# Editing a nanobody against a cyanobacterial PIN-family toxin

The starting design was a nanobody (VHH) that sat against a largely helical surface of its target through the CDR3 loop. The target was a putative PIN-family toxin component of a toxin-antitoxin system from Cyanophyceae, possibly a single domain of it. All structures and binding outcomes here were computed, and none was measured experimentally.

Target: MKFIIDTNVLVSAILKGREPREVIQFVVDSPNCEWVVSEEILAEYQDVLSRKKFKLTDEVRKEWLDIIDLVTTLVDVRVTIDYY

Starting design: QVQLVESGGGSVQAGGSLRLSCAASGYTGSIKIMGWFRQAPGKEREGVAALDTGDGSTYYADSVKGRFTVSLDNAKNTVYLQMNSLKPEDTALYYCAASDLSFRIVNIPSLYDYWGQGTQVTVSA

Here is the predicted structure of the unmutated complex.
Amino acid sequence: MKFIIDTNVLVSAILKGREPREVIQFVVDSPNCEWVVSEEILAEYQDVLSRKKFKLTDEVRKEWLDIIDLVTTLVDVRVTIDYY
Amino acid sequence: QVQLVESGGGSVQAGGSLRLSCAASGYTGSIKIMGWFRQAPGKEREGVAALDTGDGSTYYADSVKGRFTVSLDNAKNTVYLQMNSLKPEDTALYYCAASDLSFRIVNIPSLYDYWGQGTQVTVSA
Repeated sequence: MKFIIDTNVLVSAILKGREPREVIQFVVDSPNCEWVVSEEILAEYQDVLSRKKFKLTDEVRKEWLDIIDLVTTLVDVRVTIDYY
Repeated sequence: QVQLVESGGGSVQAGGSLRLSCAASGYTGSIKIMGWFRQAPGKEREGVAALDTGDGSTYYADSVKGRFTVSLDNAKNTVYLQMNSLKPEDTALYYCAASDLSFRIVNIPSLYDYWGQGTQVTVSA
């Protein structure tokens, strides 16, 4: 099952929101789940994580971008997927 | 709501052993993973060992496999790191960390919710 994770869910998980963290954990750790991105979504993740208002350290930003690169699959957005 | 206190650090000569302890207190029933990280001067913090509190699965960094053992005493809410055959390269500030979620990725600091203040380990040549 393929999932798109909304950027706000990602940011909330990084800022330690409980339910968003559970969504990320479910998608990453479930063997039948795949976290998918398009080029546009990946660029949005990178842009939002760089915004000063979230006050992410360079270390935290790098760690999460590395996680995203490790676990996501780049797909064409015309594929039918579940949006999160 | 969870507090972690490390102890057992110190100075030892190469080839020696130390045992680190991390006592957890507060609302500890939610903890799913406990782990050890270390940071040497001028280096990034790295994962050393981790233990899943549910099924007892363990993880070790390649640099410490066969020399370090992580274990848990549930009765005391205490995780241990037994460090044998210590090398100068093991010199670092050692941190205990814990998470309320059981991620398969256990070696990334951002996935951990609670952190101790660290205990220094110094290994002389």

Numbering runs sequentially along each chain, without an antibody scheme. Binder D100 and D113 formed salt bridges with target R18 and R21, respectively. Binder L101 to R104 ran along the target's R21 to D29 stretch, while binder I108 to Y112 lay across target K16, E63, W64 and I67. Each step edited the incumbent, the leading design at that point, and was judged against it.

## Step 1: S110→R

Binder S110 rested against target E63 and W64, hydrogen bonding to E63 through its side chain and to K16 and E63 through its backbone. Arginine was predicted to be severely damaging, and the complex could not be placed reliably. Although its charge complements E63, the long side chain probably did not fit.

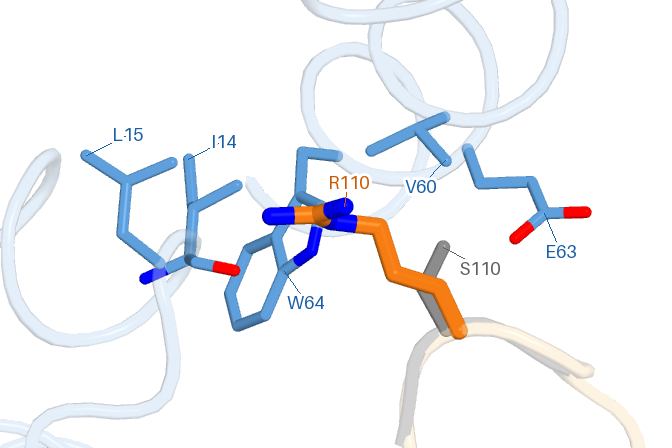
Binder S110→R overlaid on the incumbent's pose, with the old side chain gray, the new one orange and target residues, including V60, E63 and W64, blue. Throughout, dashed lines are the polar contacts of just the one model drawn; the text counts only contacts that most of the models share.

## Step 2: L101→T

Threonine replaced binder L101, which leaned on target R21 and E22. Computed binding went down sharply, leaving no dependable pose. Shorter and more polar, threonine may have failed to cover the hydrocarbon stems of those charged residues.

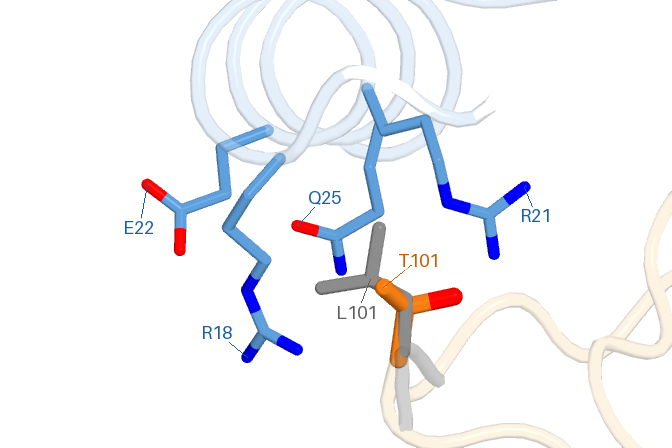
L101→T overlaid on the incumbent's pose near target R18, R21, E22 and Q25.

## Step 3: D100→M

This edit put methionine at binder D100, the salt-bridge partner of target R18. It was predicted to be highly damaging, and the binder's placement became uncertain. A neutral side chain cannot form that ion pair, which likely explains the loss.

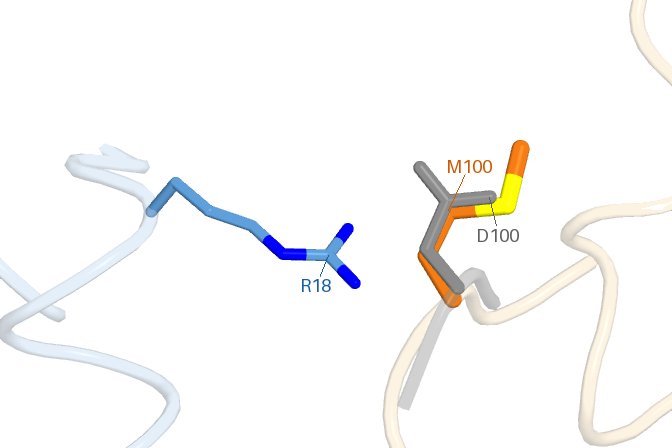
D100→M overlaid on the incumbent's pose beside target R18.

## Step 4: D100→H

Histidine was tried next in place of the aspartate paired with target R18. Computed binding went far down, with no trustworthy pose. Histidine can hydrogen bond, but polarity without negative charge was apparently insufficient.

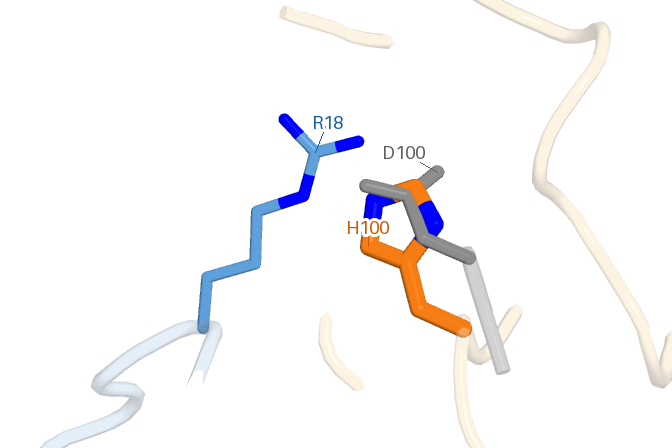
D100→H beside target R18.

## Step 5: D113→W

Binder D113, salt-bridged to target R21, became tryptophan. The edit was predicted to be damaging, and no clear binding arrangement emerged. The large, rigid indole may have been hard to accommodate beside R21.

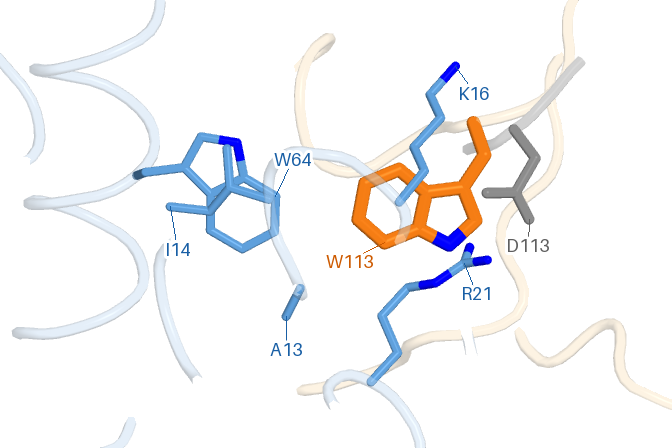
D113→W among target A13, I14, K16, R21 and W64.

## Step 6: D100→Y

Tyrosine took the place of binder D100 opposite target R18. Computed binding went down, though less than with methionine or histidine, and the pose was again uncertain. An aromatic ring can stack with arginine, but that seemed a poor substitute for the salt bridge.

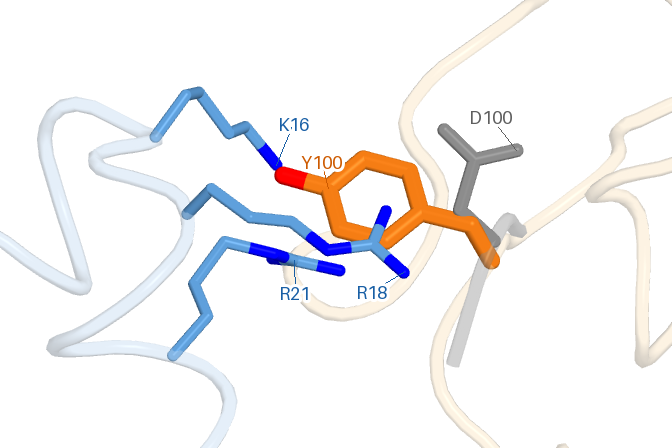
D100→Y overlaid on the incumbent's pose near target K16, R18 and R21.

## Step 7: I105→P

Binder I105 only grazed target V28, L70 and V71. Changing it to proline was predicted to be damaging and left the docking unresolved. Proline may have distorted the loop's backbone while offering less reach toward this hydrophobic patch.

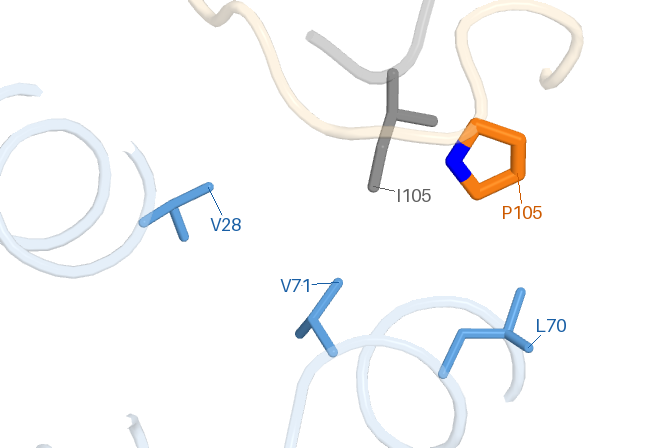
I105→P facing target V28, L70 and V71.

## Step 8: S110→F

Phenylalanine replaced the binder serine that bonded to target K16 and E63 and lay against W64. Computed binding went down, and the model found no reliable placement. The ring removed a hydrogen-bonding hydroxyl and probably crowded the site.

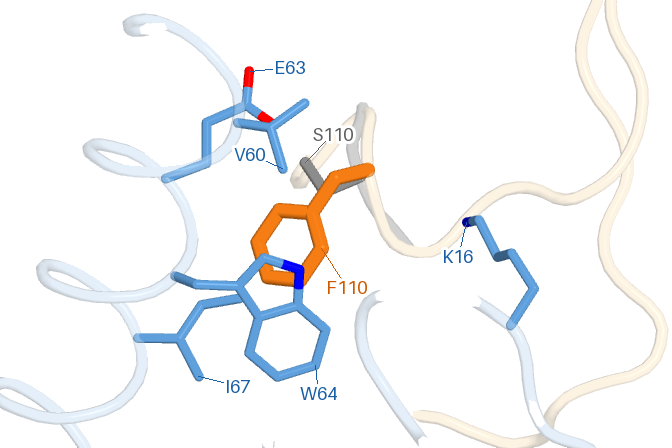
S110→F overlaid on the incumbent's pose among target K16, V60, E63, W64 and I67.

## Step 9: S110→D

Aspartate was substituted for the same serine, whose hydroxyl bonded to target E63. The prediction was of severe damage, without a credible pose. Aspartate normally cannot donate that hydrogen bond, and its charge likely repelled the glutamate.

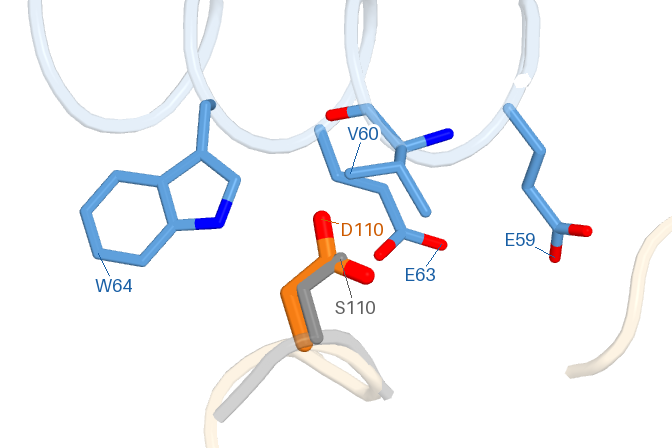
S110→D overlaid on the incumbent's pose near target E59, V60, E63 and W64.

## Step 10: L101→R

Binder L101, in contact with target R21 and E22, became arginine. Computed binding went down steeply, and the complex had no settled arrangement. Repulsion from target R21 may have contributed, but the similar result with threonine suggested a need for leucine's nonpolar bulk.

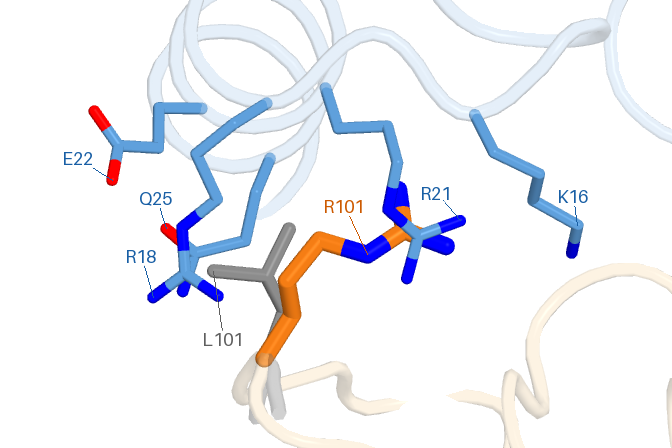
L101→R overlaid on the incumbent's pose among target K16, R18, R21, E22 and Q25.

## Step 11: D113→L

Leucine replaced binder D113 and its salt bridge to target R21. This was predicted to be advantageous, and the variant became the incumbent. L113 nestled against target K16 and R21, probably covering their hydrocarbon stems with a better fit than tryptophan allowed.

The wider interface shifted too. Binder D100 now touched and salt-bridged target R21, and binder K32 in CDR1 reached target Q25. Binder L101 lost contact with target E22, F103 with Q25, and R104 gave up its backbone hydrogen bond to D29. Binder E44 also came near the like-charged target E59. The gain may therefore reflect this rearrangement as well as the leucine's own contacts.

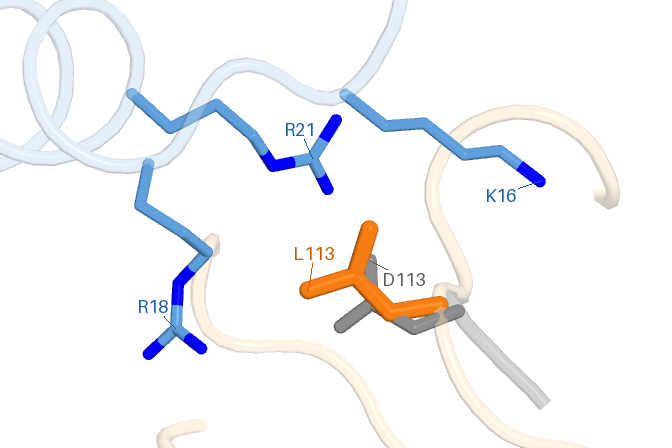
D113→L beside target K16, R18 and R21.

## Step 12: D100→H

Histidine was tried again on the L113 incumbent, where binder D100 paired with target R21. It was predicted to be highly damaging, with no dependable pose. The negative charge appeared to matter whichever arginine was its partner.

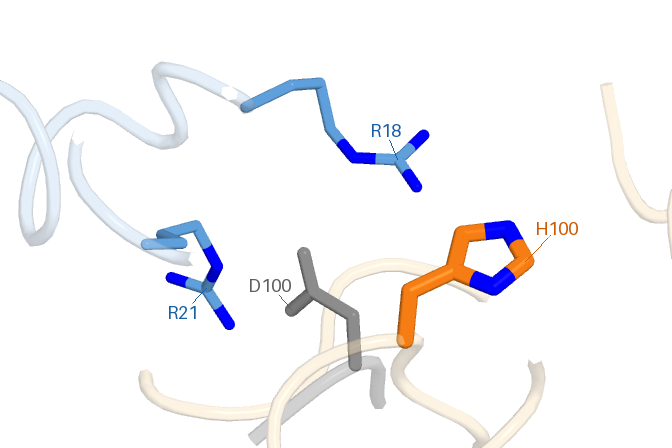
D100→H overlaid on the incumbent's pose near target R18 and R21.

## Step 13: S110→N

Binder S110 now touched target V60 and hydrogen bonded to E63 and W64, with a backbone bond to E63 as well. With asparagine there, computed binding went far down and the placement was uncertain. Even a modestly larger, neutral polar group seemed unable to reproduce serine's fit.

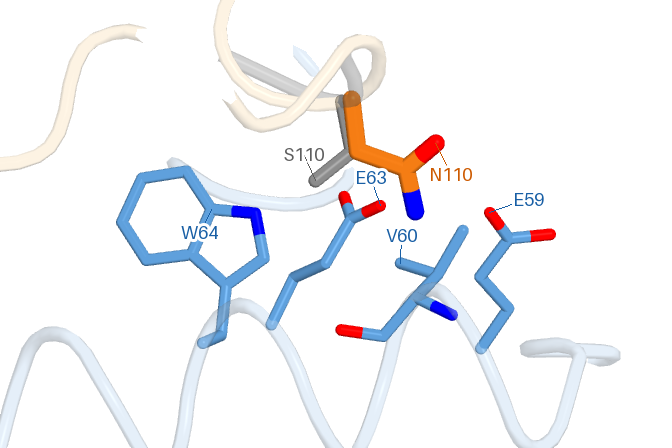
S110→N overlaid on the incumbent's pose near target E59, V60, E63 and W64.

## Step 14: I105→F

Binder I105, by now resting on target L70, became phenylalanine. Computed binding went up, and the edit joined L113 in the incumbent. F105 spread over target I67, L70 and V71, and binder L111 gained contact with I67. The ring likely buried more of this hydrophobic surface than isoleucine or proline could.

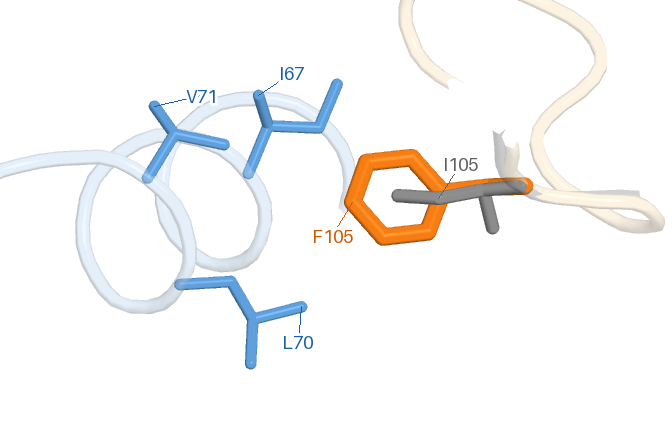
I105→F against target I67, L70 and V71.

## Step 15: P109→M

Methionine replaced binder P109, which only brushed target E63. The edit was predicted to be severely damaging. M109 gained a backbone hydrogen bond to E63, and binder E44 moved away from target E59, so the contacts did not explain the drop. Proline may have been holding the loop in shape.

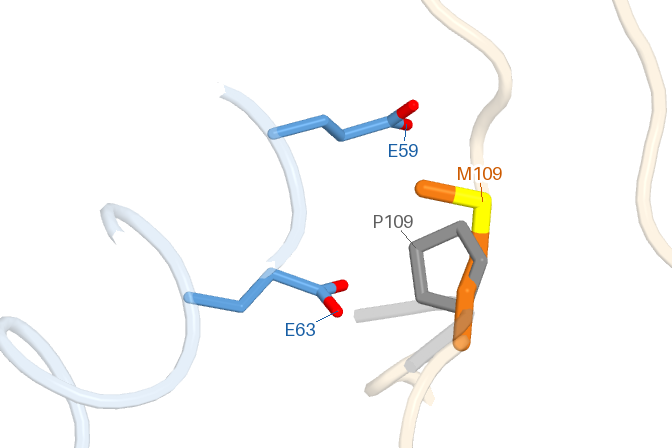
P109→M near target E59 and E63.

## Step 16: L111→Y

Binder L111 sat against target W64 and I67, with a backbone hydrogen bond to R21. Tyrosine sent computed binding sharply down. The backbone bond survived, but the W64 and I67 contacts vanished, and binder L101 lost touch with target I24. The longer, polar-tipped side chain probably could not occupy leucine's niche.

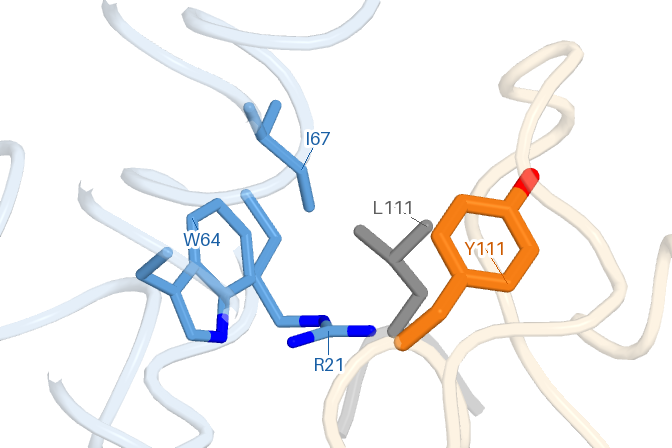
L111→Y near target R21, W64 and I67.

## Step 17: I108→F

Phenylalanine was put at binder I108, which lay on target E63 and I67. The edit was predicted to be advantageous and entered the incumbent alongside F105 and L113. F108 kept those contacts and extended to target D66 and L70, suggesting that a broad ring covered the helix face better.

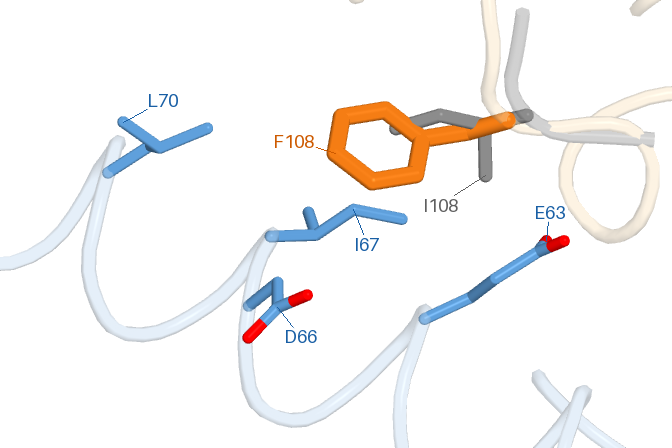
I108→F against target E63, D66, I67 and L70.

## Step 18: F103→M

Binder F103, surrounded by target I24, V28, W64, I67 and V71, became methionine. Computed binding went down steeply, and the incumbent stood. M103 made no lasting target contact. Binder L101 lost target I24 and W64, and S102 lost its backbone bond to Q25. New contacts from binder S102 to target D29 and from binder R104 to target V28 did not compensate. The ring had probably anchored this part of the loop in a way flexible methionine could not.

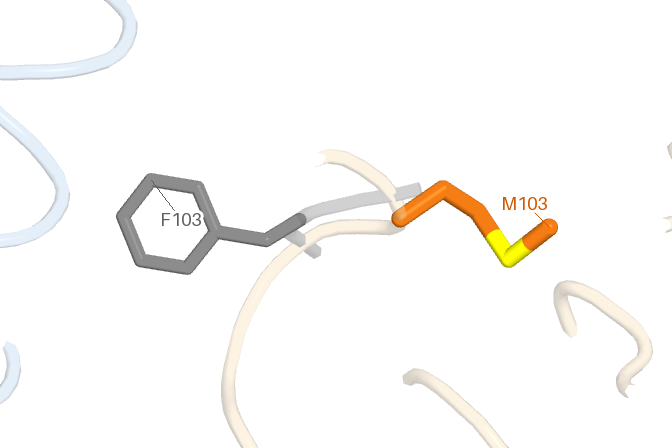
F103→M, with the earlier binder overlaid on the new pose and no target residue near enough to be drawn.

## The design with D113→L, I105→F and I108→F

The best design overall carried these three edits. Its predicted binding was far better than the starting design's, and its interface was modelled with confidence.

Final design: QVQLVESGGGSVQAGGSLRLSCAASGYTGSIKIMGWFRQAPGKEREGVAALDTGDGSTYYADSVKGRFTVSLDNAKNTVYLQMNSLKPEDTALYYCAASDLSFRFVNFPSLYLYWGQGTQVTVSA

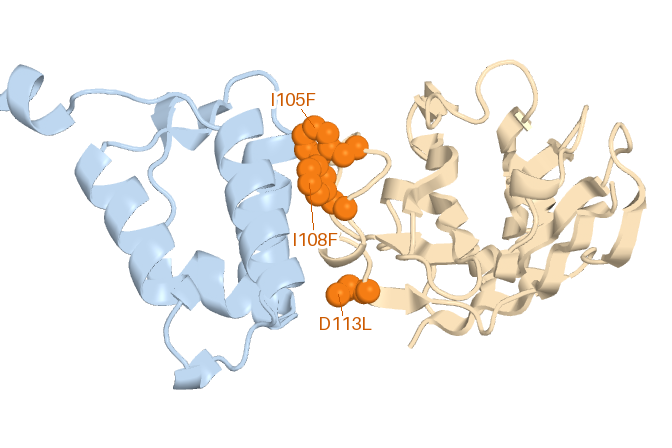
The final complex, with the target pale blue, the binder pale orange and the side chains changed from the start as orange spheres.

## What the target wants from a binder

The predictions favored a CDR3 that covered the hydrophobic surface formed by target I24, V28, W64, I67, L70 and V71. Binder F103 supplied the central ring, with phenylalanines at 105 and 108 extending the coverage toward target L70. Leucine suited binder 101 and 111, both against target W64, and binder 113, against the stems of target K16 and R21.

The favored polar contacts were specific: aspartate at binder 100 paired with a target arginine, finally R21, and a small serine at 110 bonded to target E63 and W64. Proline was preferred at binder 109 despite little direct contact. Binder K32 and S102 met target Q25 but were never edited.

The predictions argued against removing the charge at binder 100, enlarging 110, placing polar or charged residues at 101, and using methionine at 103 or 109 or proline at 105. Aromatic bulk helped at 105 and 108, but tyrosine at 111 and tryptophan at 113 were disfavored. Salt bridges needed individual judgment, since the one from binder D100 resisted every replacement tried while the one from D113 was better traded for leucine.